Interviewer: The target is a cupin 2 conserved barrel domain-containing protein from Phytohabitans flavus, possibly one domain of it. The binder is a 67-residue minibinder.
Target sequence: MVKSEEQTRPVRLDGWRDASLTRIAELPVGVSVVLYEVQPGGCMRLSGQEDHEALMVLAGSGWVEADDGDRQPVGSGHRVSVRPDDSVTIGTERGLALLSIFGGWMLPE
Starting design: SSEEQRKQLKAALVRIVPRVFRRQGLSERPEISEEEVEKIRSPDDLLDVVARELQRARVRKMAEKER

The predicted pose of the binder on its target:
Amino acid sequence: MVKSEEQTRPVRLDGWRDASLTRIAELPVGVSVVLYEVQPGGCMRLSGQEDHEALMVLAGSGWVEADDGDRQPVGSGHRVSVRPDDSVTIGTERGLALLSIFGGWMLPE
Amino acid sequence: SSEEQRKQLKAALVRIVPRVFRRQGLSERPEISEEEVEKIRSPDDLLDVVARELQRARVRKMAEKER
């Protein structure tokens, strides 16, 4: 049986520092599942997304900062919701891992 | 059909959870029932399943260390 794993790649974008992306899966109906890993002292920025992005902190701790500058602590189990017209920055002092689900989501009933 | 989409979603979840667990240093296998998969209607529902399985694995690991 052939193993297929997505490679972890550093993210080279404005607002990203010491953070990487791993694509975990593509789900039916065009939804992607991605793992973000932010190293100590690093950050990531989500802006200009085409779709709503739902994130959950898997491990570690950090902060999320919205456009208006409010910074809120986040830790394991916390959820972050980013609308397409929103921008947020997520950072950490000791390391942070987040699972992200984004794309169109509609399951027929 | 909705049955085919549910089957594909279950198969994807079975792949997702072990990859997430491996990244978190956990080796537990997920216990996700067909009924739970059928109830997933949104990204938040999917995250709930992952969160529950992750918490279950961590609690089990902590209990093993205390023995």
What does the binding site look like?

Designer: It is mostly a greasy face of β-strands, with target residues such as Ile24, Leu27, Val33, Leu35, Met56, Leu58, Leu99 and Ile101. Two charged target residues, Glu37 and Arg79, sit among them, and loops add Pro28, His52 and Trp105. The binder covers this face with its first and third helices. Structures and effects alike are computed from models of the interface; none is measured in an experiment.

Interviewer: The starting design is the first reference. Step one is Arg23Tyr, in helix 1. What does the arginine do?

Designer: Arg23 pairs its charge with target Glu37, hydrogen-bonds to Thr8 and packs against Leu35. The change is predicted to be strongly helpful, so the tyrosine design becomes the reference. Tyr23 keeps a hydrogen bond to Glu37 and now lies against Leu35, Leu58, Ala59 and Ala97. The likely reason is that an aromatic ring suits these nonpolar neighbors better than a charged chain, while its hydroxyl still serves Glu37.

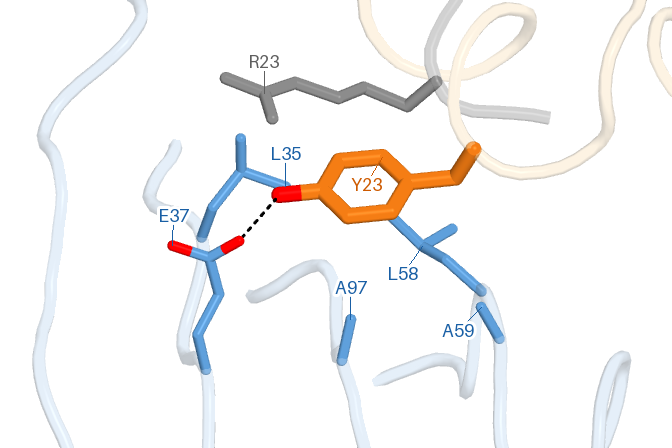
Arg23Tyr, with the old side chain in gray, the new one in orange and target residues Leu35, Glu37, Leu58, Ala59 and Ala97 in blue. Here and below, any dashes link polar atoms that lie close in one sampled model; a bond that most other predictions lack is treated as absent in the text.

Interviewer: The next step is Tyr23Trp/Asp44Trp. What is at stake at each position?

Designer: Tyr23 has the contacts just described. Asp44, in helix 3, forms a salt bridge with target Arg79, hydrogen-bonds to it through its own backbone, and also hydrogen-bonds to His52. The pair is disfavored by the calculation, and the reference stays. Trp23 touches Glu37, Ala59 and Ala97 but loses the hydrogen bond; Trp44 packs on His52, Ala54, Arg79 and Ser81. A plausible cause is that tryptophan cannot replace aspartate's negative charge beside Arg79, though the two changes are not separated.

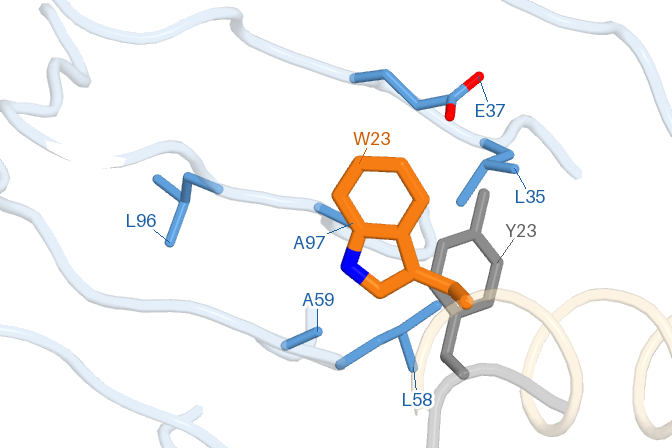
Tyr23Trp beside target residues Leu35, Glu37, Leu58, Ala59, Leu96 and Ala97.

Interviewer: Then Leu9Phe/Val20Leu, both in helix 1.

Designer: Leu9 packs on target Leu27 and Met106, and Val20 on Leu58 and Leu99. Together the changes are expected to reduce affinity by a large margin, so they are dropped. Phe9 moves to Trp105, and Leu20 keeps only Leu99. Perhaps the added bulk fits poorly at one or both positions; the pair cannot say which.

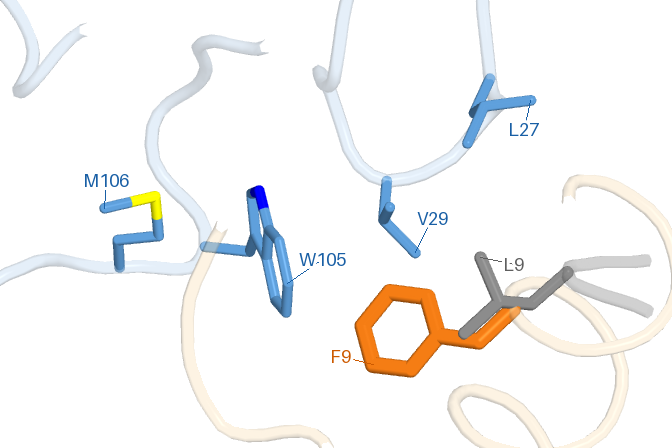
Leu9Phe with target residues Leu27, Val29, Trp105 and Met106.

Interviewer: What about Ser2Arg/Arg15Tyr/Val20Leu?

Designer: Ser2 rests on target Glu109, Arg15 only grazes Ala25, and Val20 holds Leu58 and Leu99. The triple is a poorer predicted binder, and the reference is unchanged. Arg2 makes only slight contact with Pro108, Tyr15 packs on Val2 and Ala25, and Leu20 again keeps only Leu99. Lost contact with Leu58 may contribute, but no single change can be blamed.

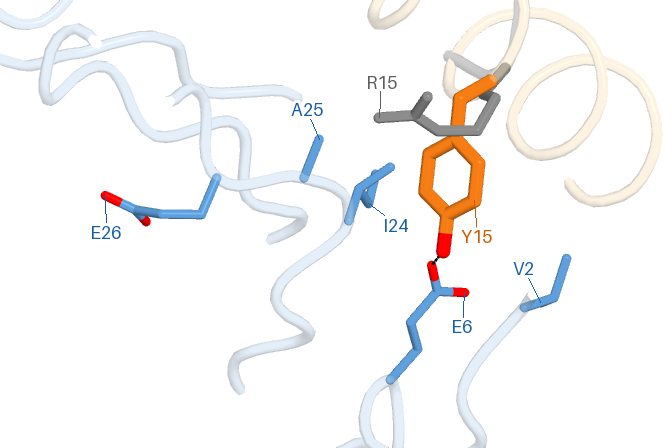
Arg15Tyr near target residues Val2, Glu6, Ile24, Ala25 and Glu26.

Interviewer: And Ser2Arg by itself?

Designer: The serine has the same contact with target Glu109. Alone, the change is predicted to be harmful, and it is not kept. Arg2 does pack on Pro108 and hydrogen-bond to its backbone. Elsewhere, though, binder Leu9 loses Leu27 and Leu46 loses Trp105, and that lost nonpolar contact may outweigh the polar gain.

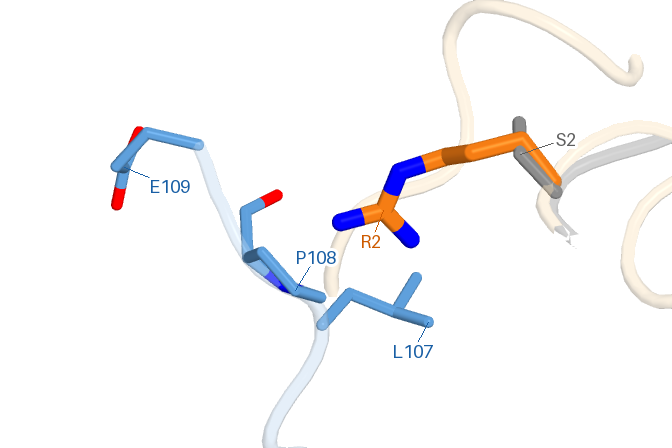
Ser2Arg with target residues Leu107, Pro108 and Glu109.

Interviewer: Now Gln24Leu/Val49Ile/Arg67Asn. Do all three positions touch the target?

Designer: Only one does. Gln24 hydrogen-bonds to the backbone of target Leu58 and to Ser76; Val49 and Arg67 have no lasting contact. The set is favored by the calculation and becomes the reference. Leu24 packs on Leu58, while binder Arg58 takes up hydrogen bonds to the Leu58 backbone and Ser76. Leucine's nonpolar match with Leu58 probably helps, but the other two changes, still without contacts, could also contribute.

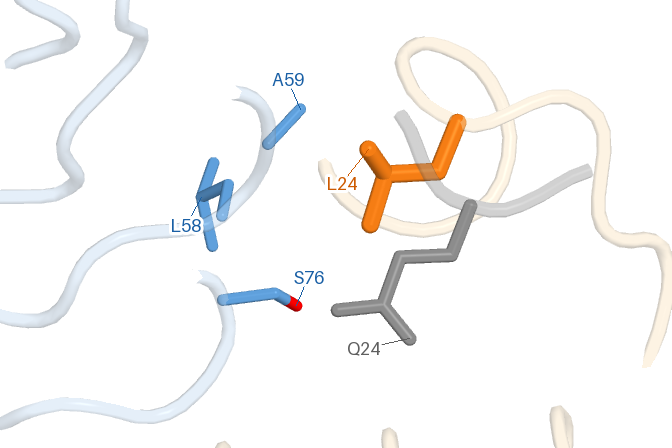
Gln24Leu beside target residues Leu58, Ala59 and Ser76.

Interviewer: Leu47Ala, in helix 3, is a single change. What does the leucine hold?

Designer: A broad nonpolar patch: target Ala54, Leu55, Met56 and Ile101, plus Arg79. Shortening it is predicted to be severely harmful, so Leu47 stays. Ala47 reaches only Arg79, packing on it and hydrogen-bonding through its own backbone. The simplest reading is that alanine is too small to fill the space.

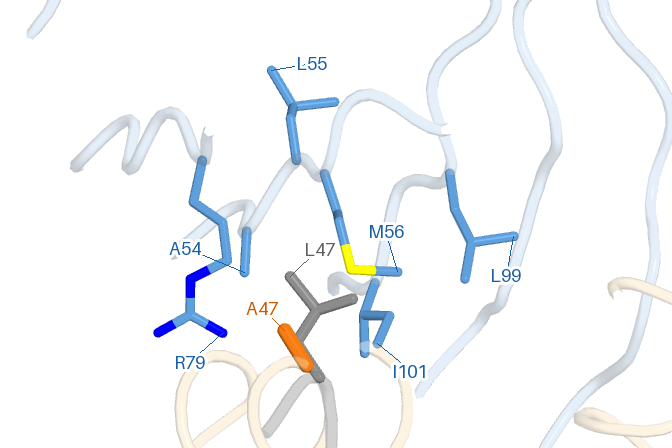
Leu47Ala with target residues Ala54, Leu55, Met56, Arg79, Leu99 and Ile101.

Interviewer: The following step is Tyr23Arg/Ser42Asp/Ala51Val.

Designer: Tyr23 packs on target Leu35, Glu37 and Ala97 and hydrogen-bonds to Glu37. Ser42 brushes Trp105, and Ala51 sits on Met56. The combination is strongly disfavored by the calculation, and the reference holds. The model no longer settles on a reliable placement, so there are no new contacts to interpret. Arginine at 23 also loses to tyrosine in the first step, but here the blame remains shared.

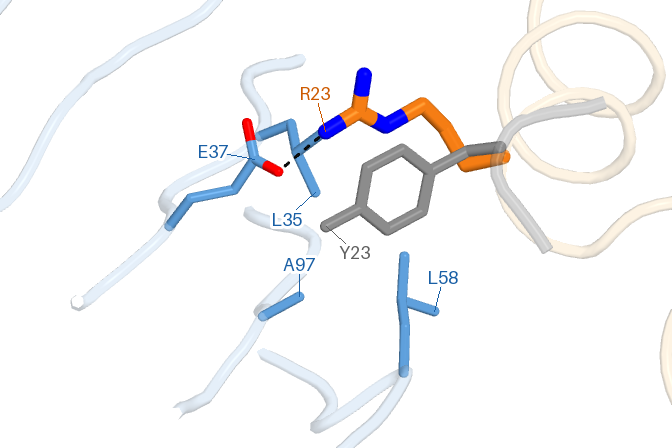
Tyr23Arg near target residues Leu35, Glu37, Leu58 and Ala97.

Interviewer: Arg15Tyr/Val20Leu comes back without the change at position 2. How does it do?

Designer: Arg15 lightly touches target Ala25 and Glu26, and Val20 packs on Leu58 and Leu99. The pair is a much poorer predicted binder and goes no further. Tyr15 gains Val2 and Ala25, but Leu20 once more loses Leu58. Binder Arg19 also leaves Ile24, and Tyr23 leaves Ala97. Those nonpolar losses are a possible reason.

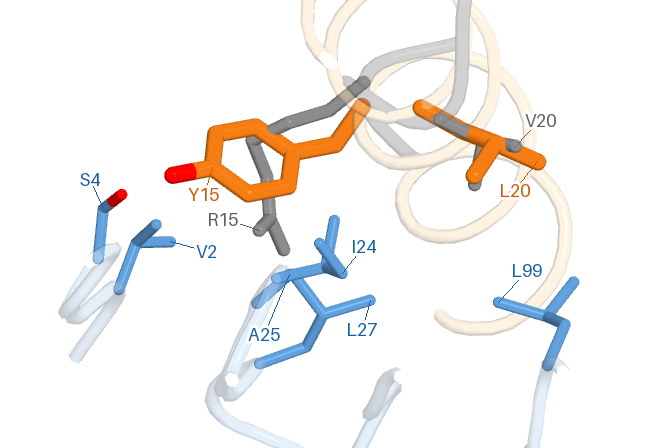
Arg15Tyr/Val20Leu with target residues Val2, Ser4, Ile24, Ala25, Leu27 and Leu99.

Interviewer: What happens with Ile16Val/Arg41Glu/Pro43Ile?

Designer: Ile16 packs on target Ala25 and Val33, Arg41 skims Trp105, Leu107 and Glu109, and Pro43 rests on Ile101 and Trp105. Together they are expected to reduce affinity greatly, and the reference stays. Val16 touches Val33 and Leu99, Glu41 has no lasting contact, and Ile43 keeps both of proline's partners. Placing a negative charge near Glu109 may hurt, but the changes are not tested apart.

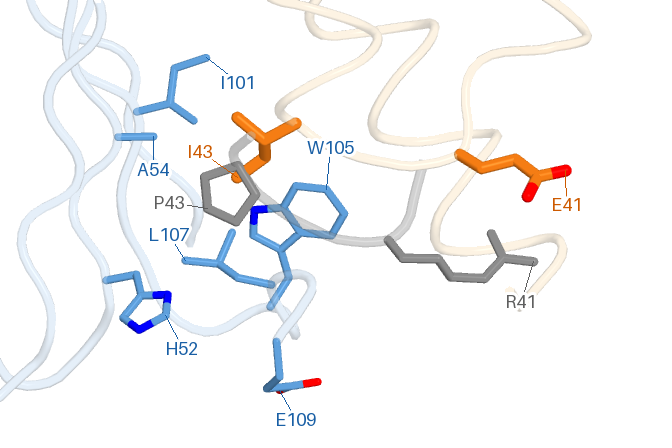
Pro43Ile and Arg41Glu with target residues His52, Ala54, Ile101, Trp105, Leu107 and Glu109.

Interviewer: And Leu9Lys/Arg41Phe/Leu46Tyr?

Designer: In this reference Leu9 has only light contact with target Leu27 and Val29. Arg41 skims the same loop residues as before, and Leu46 packs on Ile101 and Trp105. The calculation disfavors the trio heavily, and none is retained. Lys9 has no steady partner, Phe41 packs on Pro108, and Tyr46 keeps both of leucine's contacts. A charged lysine suits a nonpolar spot poorly, which may be part of the answer.

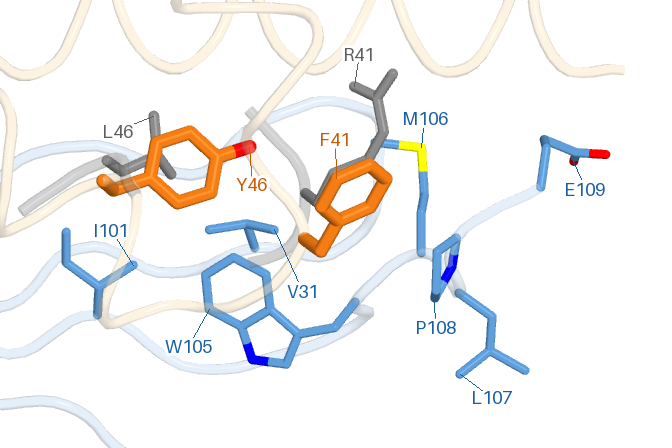
Arg41Phe and Leu46Tyr near target residues Val31, Ile101, Trp105, Met106, Leu107, Pro108 and Glu109.

Interviewer: Asp44Leu/Ala51Asp removes one acid and adds another nearby. Does that balance out?

Designer: Asp44 has its salt bridge and backbone hydrogen bond to target Arg79, plus the hydrogen bond to His52; Ala51 packs on Met56. The swap is predicted to be harmful, so the reference remains. Leu44 packs on His52 and Ala54, while Asp51 touches Met56 and forms its own salt bridge with Arg79. It seems the new acid does not fully make up for the polar contacts lost at 44, though the changes are judged only as a pair.

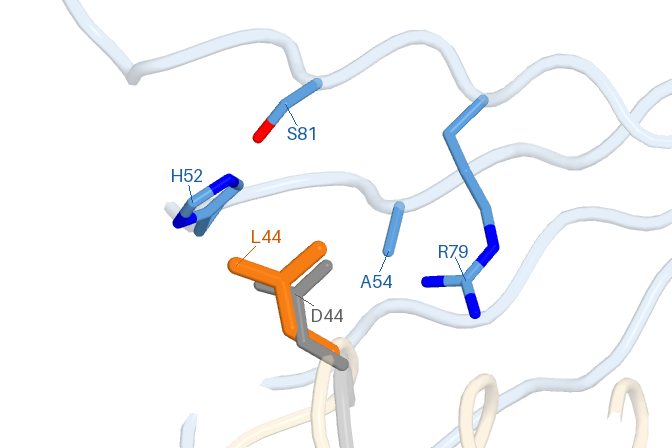
Asp44Leu with target residues His52, Ala54, Arg79 and Ser81.

Interviewer: Arg15Tyr now stands alone. What does that isolate?

Designer: It isolates a residue with only faint contact, to target Ala25 and Glu26. The change by itself is predicted to be very harmful, and Arg15 stays. Yet Tyr15 packs on Val2, Ser4 and Ala25 and hydrogen-bonds to Ser4. Asp44 loses its hydrogen bond to His52, but the contacts do not really explain so large a drop.

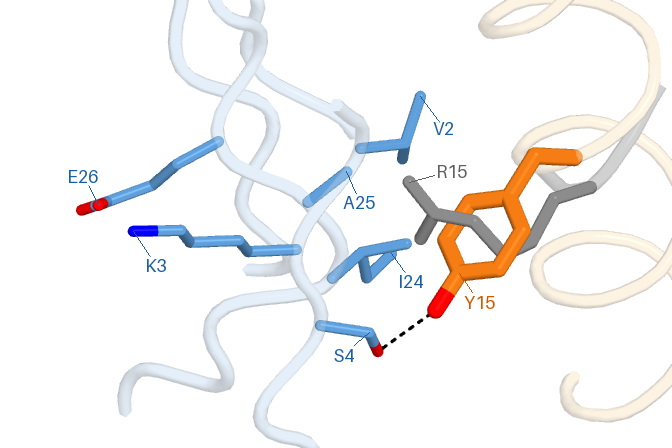
Arg15Tyr beside target residues Val2, Lys3, Ser4, Ile24, Ala25 and Glu26.

Interviewer: Next is Ser2Arg/Ala51Gln.

Designer: Ser2 has no lasting contact in this reference, and Ala51 packs on target Met56. The pair is a better predicted binder and becomes the reference. Arg2 merely brushes Leu107. Gln51 keeps Met56 and adds hydrogen bonds to Arg79 and the backbone of Gly77. Those polar contacts make glutamine the likelier contributor, but it is not tested alone.

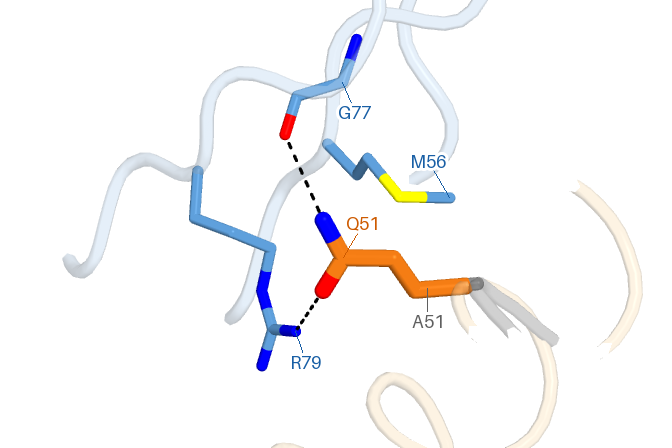
Ala51Gln with target residues Met56, Gly77 and Arg79.

Interviewer: How about Val14Glu/Arg15Tyr/Leu46Ile?

Designer: Val14 has no steady contact, Arg15 grazes target Ala25, and Leu46 packs on Ile101 and Trp105. The set is expected to reduce affinity, and the reference is untouched. Glu14 still contacts nothing, Tyr15 packs on Met1, Lys3 and Ala25, and Ile46 keeps leucine's partners. Tyr23 loses Leu58 and Pro43 loses Trp105, which may matter, but the cause stays open.

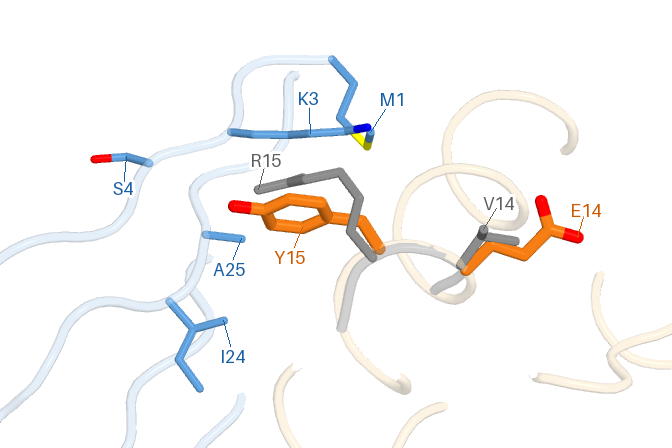
Arg15Tyr and Val14Glu near target residues Met1, Lys3, Ser4, Ile24 and Ala25.

Interviewer: And Arg6Leu, in helix 1?

Designer: Arg6 has no steady target contact. Even so, replacing it is disfavored by the calculation, and the arginine stays. Leu6 finds no partner either. The one listed loss is Tyr23 against target Leu58, too little to explain the result with confidence.

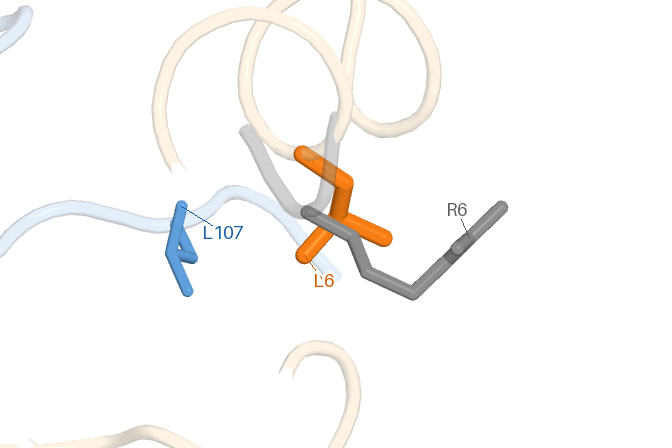
Arg6Leu with target residue Leu107.

Interviewer: Which design finishes as the reference?

Designer: The one from the Ser2Arg/Ala51Gln step. It also carries Arg23Tyr, Gln24Leu, Val49Ile and Arg67Asn, and is a far better predicted binder than the starting design.
Final design: SREEQRKQLKAALVRIVPRVFRYLGLSERPEISEEEVEKIRSPDDLLDIVQRELQRARVRKMAEKEN

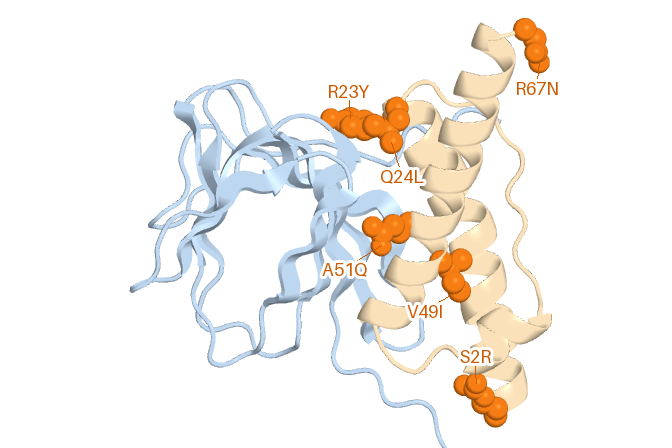
The whole complex, with the target in pale blue, the binder in pale orange and the side chains that differ from the start as orange spheres.

Interviewer: So what does this target want from a binder?

Designer: The predictions favor a nonpolar core with a few well-placed polar groups. At binder position 23, tyrosine covers the strands and still reaches target Glu37; it clearly beats arginine, and tryptophan fares worse in a pair. Position 47 needs leucine's size, as the single change to alanine shows. Leucine at 24 looks useful beside target Leu58, with some doubt because it arrives in a group.

Around target Arg79, keep aspartate at 44: both replacements lose, though each has a companion. Glutamine at 51 is promising for its hydrogen bonds, also with a companion.

Avoid tyrosine at 15, which loses alone and in every combination. Leucine at 20 and the replacements at 9 appear only in losing groups, so valine and leucine are the safer choices there. Keep Arg6 too, even without a clear reason. Arginine at 2 loses alone in an earlier reference but is accepted beside Gln51, so its value depends on context. Above all, don't just count new contacts: Tyr15 gains several and is still predicted to be harmful.